Side-chain changes in a minibinder for DgoR

The target is DgoR, the D-galactonate repressor of Enterobacteriaceae. Its site lies mostly toward the end of the sequence shown, where helices and a loop present leucines, valines and aromatic rings among charged side chains.

Target sequence: MTLNKTDRIVISLGKQIVSGKYVPGSALPAEAELCEEFETSRNIIREVFRSLMAKRLIEMKRYRGAFVAPRNQWNYLDTEVLQWVLENDYDRVLSAR

Starting binder, 63 residues: SDEEEEAAQEAALPDPKHREVLRAVARKIKDFFRENPQYSRAFYRRMMRRLFRMLKEEKKRKN

Here is the predicted structure of the unmutated complex.
């Protein structure tokens, strides 16, 4: 199955969150900035946010936007989350030695 | 037991670095289940087997 645009953006941001580009407690870029970066609509970005919330990688704060959730809240039962965490730890261990 | 199964999984990975990765991610899964006690012990074991399988697949992808 081909990945749609929503799925590609979810993967990109999900990997950035797991790798620590956006650290727990920090804000993601605003929706308008993400629309510009990914050349997409606000509806697509809202779908992306819903997916990241279902993975428990982000929390929406009223009037303040999307924030990266604490690592102990991330949904490691989600196969994609587990895969990204595994890839990140694999790269970290191999890079350190 | 869970400890025996985890030891067997680790023993199937002769590379020390792969064992280190297994331990690091397994700790995150254990912490997750500690924070979410509604999930059964059987479900925990299923997730640990999934981790082991995924680690073997990741090894193949990183030649």
């Amino acid at each position: 199955m081909t990945l749609n645009k929503t799925d590609r953006i979810v993967i990109s941001l999900g990997k950035q969150i797991v790798s620590g580009k956006y650290v727990p407690g920090s804000a993601l870029p605003a929706e308008a900035e993400l629309c510009e970066e990914f050349e997409t609509s606000r509806n697509i970005i809202r779908e992306v946010f819903r997916s990241l919330m279902a993975k428990r990688l982000i929390e929406m704060k009223r009037y303040r936007g999307a924030f990266v959730a604490p690592r102990n809240q991330w949904n490691y039962l989600d196969t994609e989350v587990l895969q990204w965490v595994l890839e990140n730890d694999y790269d970290r261990v191999l890079s350190a030695r | 037991s869970d400890e025996e199964e985890e030891a067997a999984q680790e023993a199937a990975l002769p590379d020390p670095k792969h064992r280190e990765v297994l331990r690091a991610v397994a700790r995150k899964i254990k912490d997750f289940f500690r924070e979410n006690p509604q999930y059964s012990r059987a479900f925990y074991r299923r997730m640990m087997r999934r981790l082991f399988r995924m680690l073997k697949e990741e090894k193949k992808r990183k030649n």

All structures and effects on binding described here are computed, not measured. The starting design, which meets the target mainly through its second and third helices, is the current lead until a variant outranks it.

The first trial puts leucine in place of the binder's Met54, and the variant is predicted to bind worse. From the third helix, methionine touches target Leu82, Gln83 and Leu86, whereas leucine reaches only Leu82. A longer, flexible chain seems to suit this surface better.

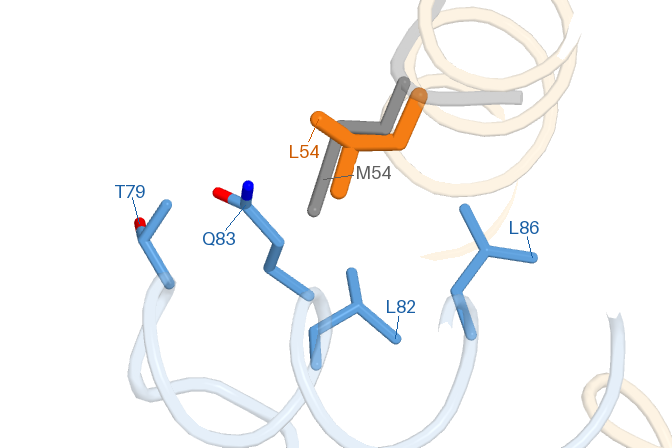
Leucine (orange) in place of Met54 (gray), with target Leu82, Gln83 and Leu86 in blue. Each close-up shows one of several predicted models, with close polar atoms joined by dashes; the text follows the consensus of the predictions, so the two can differ.

With leucines in place of Lys17 and Val21 in the second helix, the binder is expected to bind less avidly. Position 17 trades target Arg97 for Tyr90, and position 21 trades target Val93 for Leu86. Binder His18 also loses its hydrogen bond to target Tyr90, a plausible cost that cannot be assigned to either change alone.

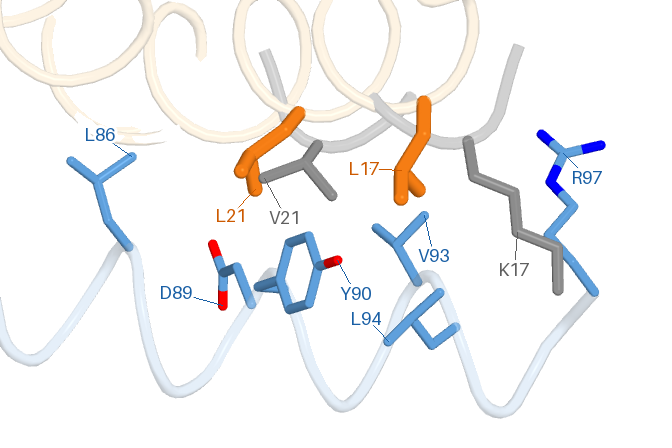
Leucines in place of Lys17 and Val21, near target Leu86, Tyr90 and Val93.

Tyrosine in place of Val25 is predicted to leave the binder holding far less tightly. This second-helix valine rests against target Val85, Leu86 and Asp89. The variant has no reliable bound arrangement, perhaps because the ring is too large for that space.

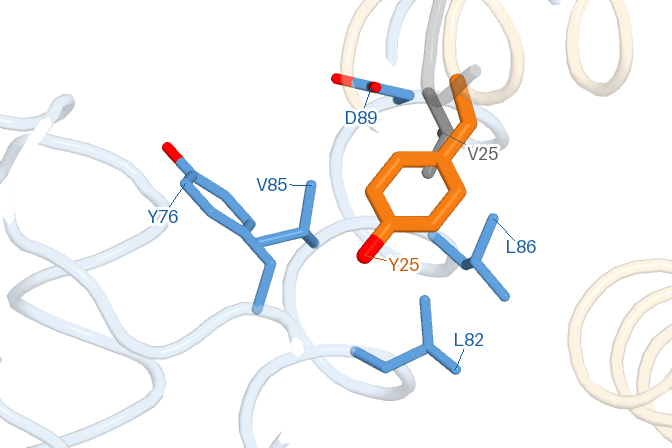
Tyrosine in place of Val25, near target Val85, Leu86 and Asp89.

Tyrosine in place of Met54 gives a much poorer predicted binder than the current lead. It cannot be placed on the target with confidence. Since leucine also falls short, methionine's slender shape may matter more than hydrophobicity alone beside target Leu82 and Gln83.

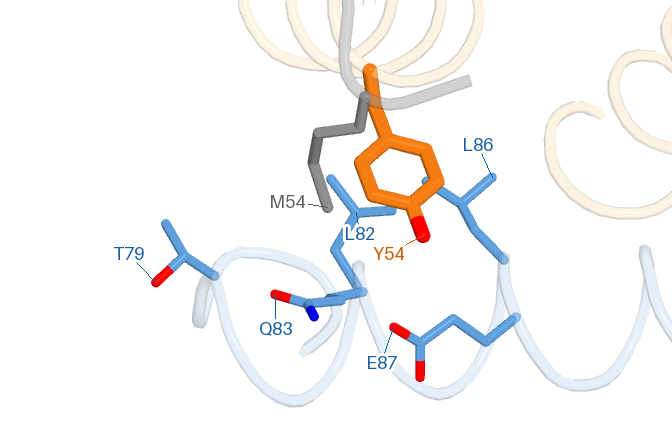
Tyrosine in place of Met54, near target Leu82, Gln83 and Leu86.

Glutamine in place of Arg50, with aspartate in place of Glu58, sends computed binding sharply down. In the third helix, position 50 exchanges a hydrogen bond to target Thr79 for contact with Leu82, while the shorter acid at 58 only grazes target Tyr90. Either loss could contribute.

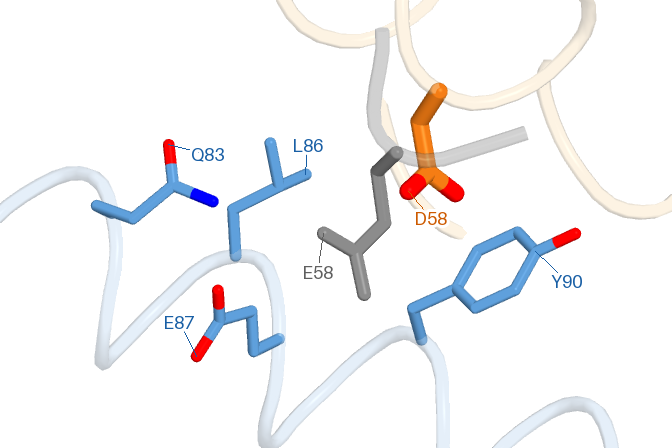
Aspartate in place of Glu58, near target Glu87 and Tyr90.

With proline in place of Arg50, modelled engagement of the target wanes greatly. No dependable complex emerges. Proline cannot supply arginine's hydrogen bond to target Thr79, and it may also distort the third helix.

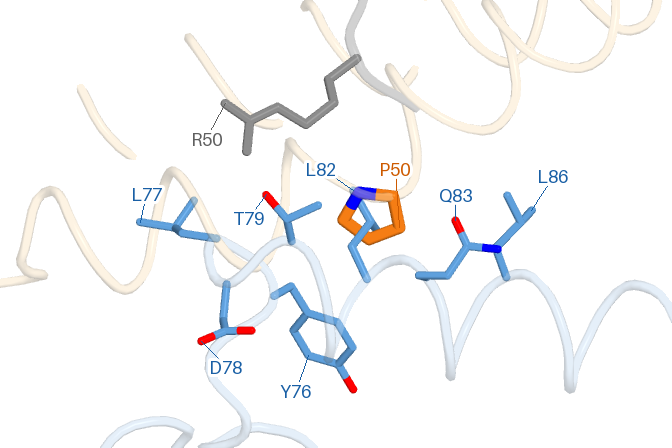
Proline in place of Arg50, overlaid on the earlier pose near target Leu77 and Thr79.

The variant with isoleucine in place of Tyr39 and leucine in place of Arg50 is predicted to bind far worse. It gives up a loop ring lying against target Leu77 and the hydrogen bond donor to Thr79, and its own placement is uncertain. All three variants lacking Arg50 fare badly, which suggests the arginine matters, although only proline is tested alone.

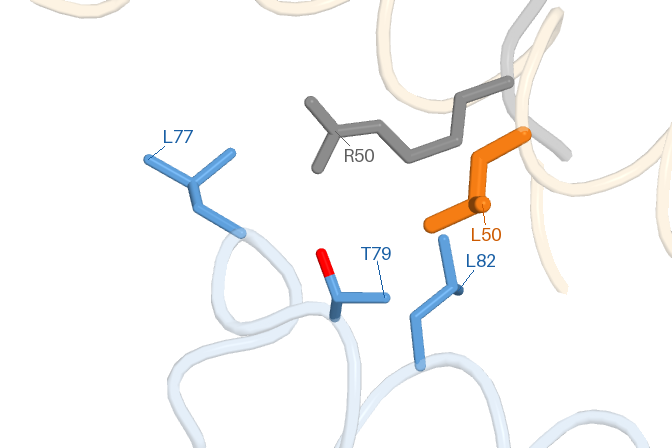
Leucine in place of Arg50, overlaid on the earlier pose near target Leu77, Thr79 and Leu82.

With alanine in place of Met47, the binder is expected to bind more avidly, and this variant becomes the current lead. The third-helix methionine leans on target Leu77, while alanine just brushes Tyr76, Leu77 and Leu82. Binder Arg50 now hydrogen bonds to the backbone of target Leu77, and binder Ile29 and Glu35 reach target Tyr76 and Asn72, respectively. Removing bulk may let the target's loop settle closer.

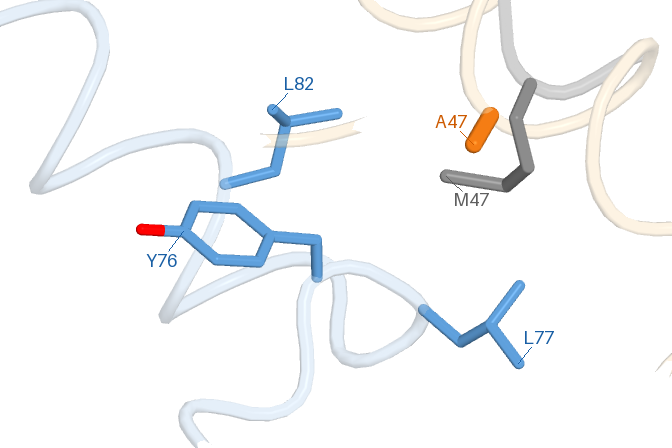
Alanine in place of Met47, near target Tyr76, Leu77 and Leu82.

Methionine in place of Asn36 is predicted to leave the binder attached much less tightly. From the binder's loop, asparagine hydrogen bonds to target Arg56. Methionine lacks the amide and scarcely meets that arginine, so the lost polar contact is a likely cause.

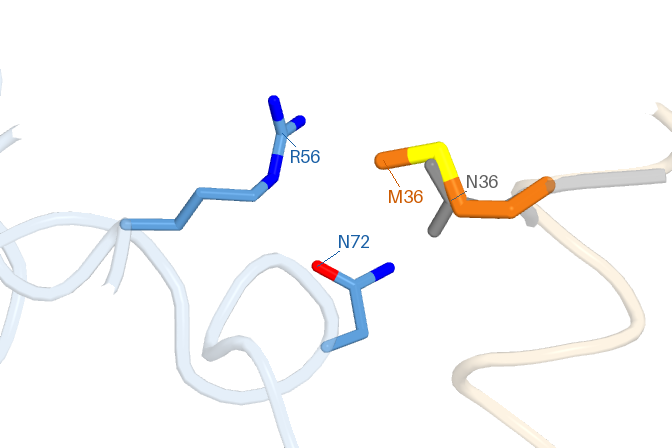
Methionine in place of Asn36, near target Arg56 and Asn72.

Tyrosine in place of Lys17 yields a binder computed to be on par with the current lead. Position 17 keeps target Val93 and exchanges Leu94 for Arg97, while binder Leu55 loses target Tyr90. The ring apparently serves about as well as lysine's hydrocarbon stem, and the change is not kept.

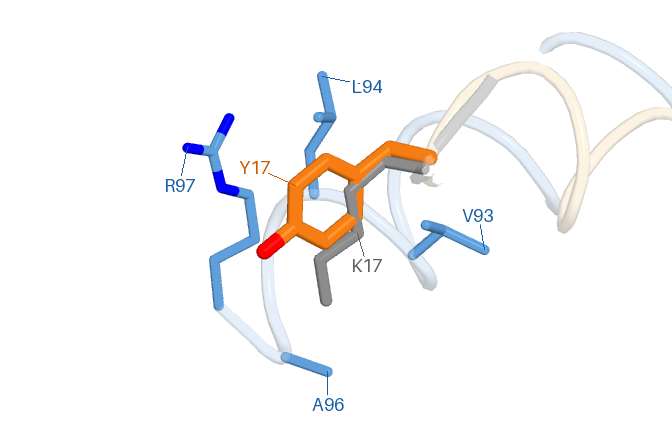
Tyrosine in place of Lys17, near target Val93, Leu94 and Arg97.

Glutamine in place of Phe33, with tyrosine in place of Leu55, brings predicted binding far down. The second-helix phenylalanine covers target Leu77, whereas glutamine finds no lasting partner. Position 55, in the third helix, still meets target Tyr90, but binder Ile29 and Phe32 lose target Tyr76. Poorer hydrophobic cover of the target's loop is a reasonable explanation, though neither change is isolated.

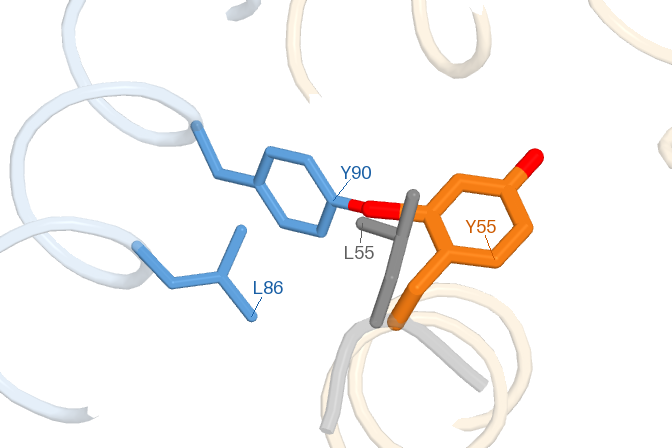
Tyrosine in place of Leu55, near target Leu86 and Tyr90.

With glutamate in place of Val21, modelled engagement falls steeply. Valine sits among target Asp89, Tyr90 and Val93, and the variant has no trustworthy placement. Burying a negative charge beside an aspartate is probably costly.

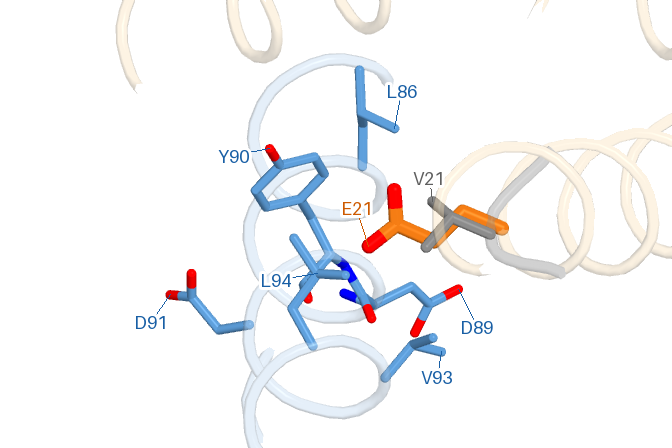
Glutamate in place of Val21, overlaid on the earlier pose near target Asp89, Tyr90 and Val93.

The variant with histidine in place of Glu58 is predicted to bind about equally, so the current lead stands. Histidine keeps the contact with target Tyr90 and removes a negative charge near target Glu87. That repulsion therefore seems to cost little.

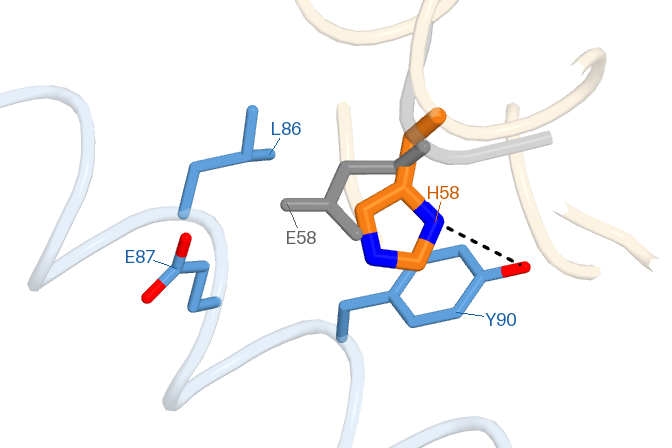
Histidine in place of Glu58, near target Glu87 and Tyr90.

With tryptophan in place of Leu51, the binder is expected to bind far less avidly. This third-helix leucine lightly touches target Leu82 and Leu86, and the variant yields no convincing complex. Light contact need not mean spare room, and the double ring may force the helices apart.

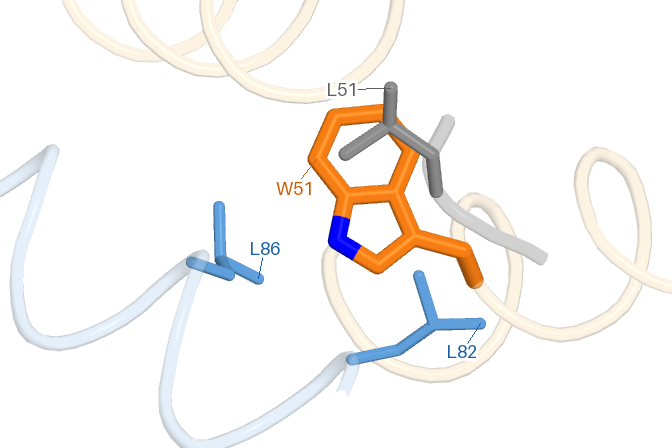
Tryptophan in place of Leu51, near target Leu82 and Leu86.

Alanine in place of Glu35, with aspartate in place of Phe43, is predicted to leave the binder holding more tightly, and both join Ala47 in the current lead. Position 35 in the second helix still touches target Asn72, and position 43 in the third still touches target Leu77. Binder Asn36 gains a hydrogen bond to the backbone of target Asn72, and binder Leu51 closes on target Leu82, although binder Phe32 loses Leu77. These shifts may explain the gain, but neither change can take the credit alone.

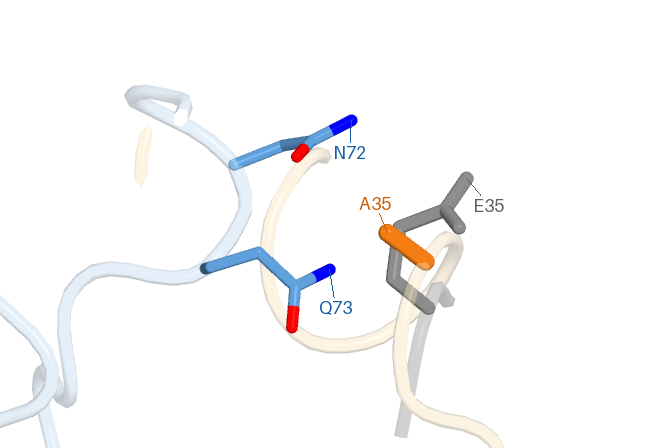
Alanine in place of Glu35, near target Asn72 and Gln73.

Tryptophan in place of Val25 makes a far poorer predicted binder than the current lead. As with tyrosine, the bound position is unresolved. Both results suggest that target Val85, Leu86 and Asp89 leave room for only a small side chain.

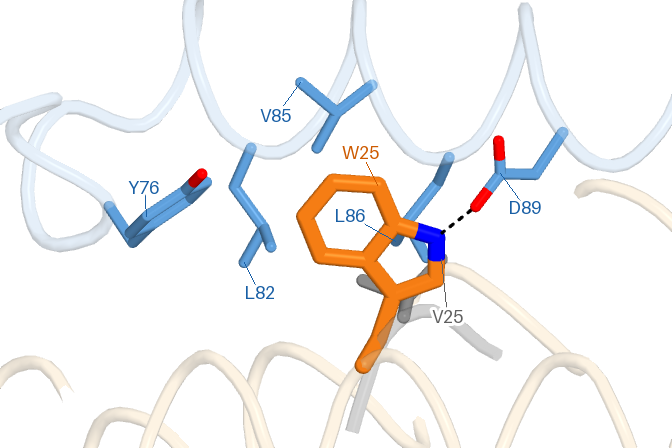
Tryptophan in place of Val25, near target Val85, Leu86 and Asp89.

Tyrosine in place of Gln38 leaves computed binding flat and is not carried forward. This loop glutamine only skims target Arg56, and tyrosine makes no consistent contact, so little appears to be at stake.

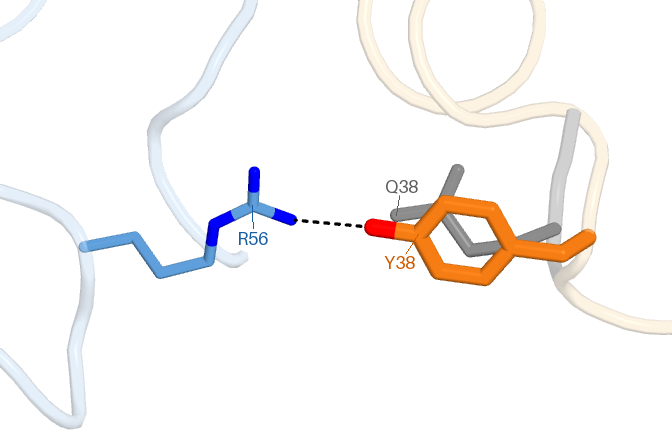
Tyrosine in place of Gln38, near target Arg56.

With isoleucine in place of Lys59, modelled engagement intensifies, and the variant becomes the current lead. The third-helix lysine has no stable target partner, and isoleucine merely brushes target Tyr90. Binder Lys62 gains a salt bridge to target Asp91, but binder Met54 loses target Leu86 and binder Lys28 nears the like charge of target Arg92. These mixed contacts do not clearly explain the gain.

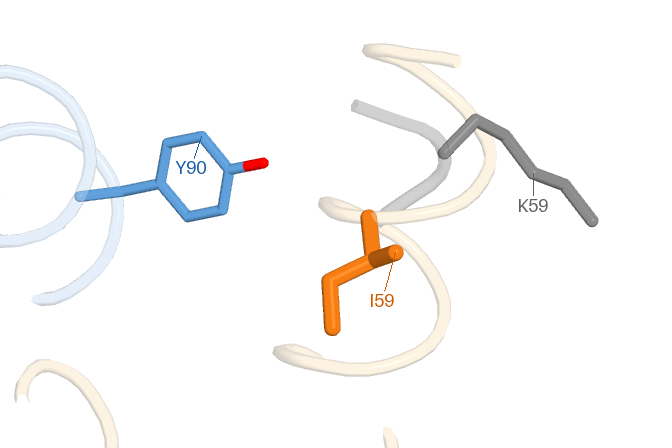
Isoleucine in place of Lys59 near target Tyr90, with the old binder overlaid on the new pose.

The best design overall carries Ala35, Asp43, Ala47 and Ile59. It has a confidently modelled interface and is predicted to bind far better than the start.

Final sequence: SDEEEEAAQEAALPDPKHREVLRAVARKIKDFFRANPQYSRADYRRAMRRLFRMLKEEIKRKN

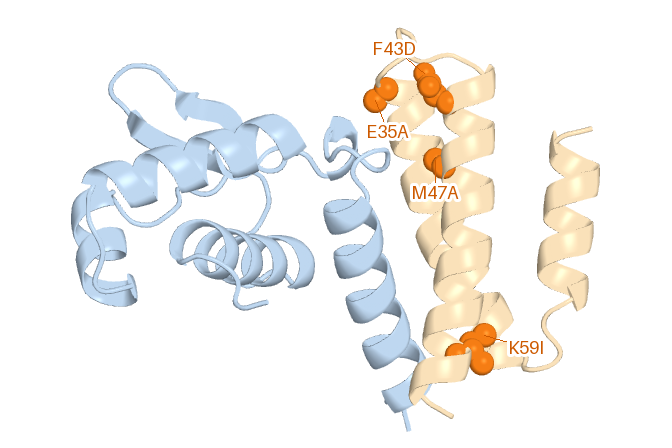
The final complex, with the target pale blue, the binder pale orange and the changed side chains as orange spheres.

The predictions favor a binder with compact hydrophobic side chains against the target's helices: valines at 21 and 25 along target Val85 to Val93, and leucine at 51 and flexible methionine at 54 beside target Leu82. Over the target's loop from Trp74 to Leu77, they favor keeping the binder's aromatic residues at 32, 33 and 39, with a small residue at 47. Alanine at 35 and aspartate at 43 are favored as a pair, and isoleucine is preferred to lysine at 59.

Around this core, the favored design uses polar side chains. Binder His18, Asn36 and Arg50 hydrogen bond to target Tyr90, Arg56 and the Leu77 backbone, respectively, while binder Lys28 and Lys62 pair with target Asp89 and Asp91. Binder positions 17, 38 and 58 tolerate the single changes tried. The predictions argue against large rings at 25, 51 or 54, a negative charge at 21, proline at 50, and giving up the hydrogen bonding side chains at 36 or 50.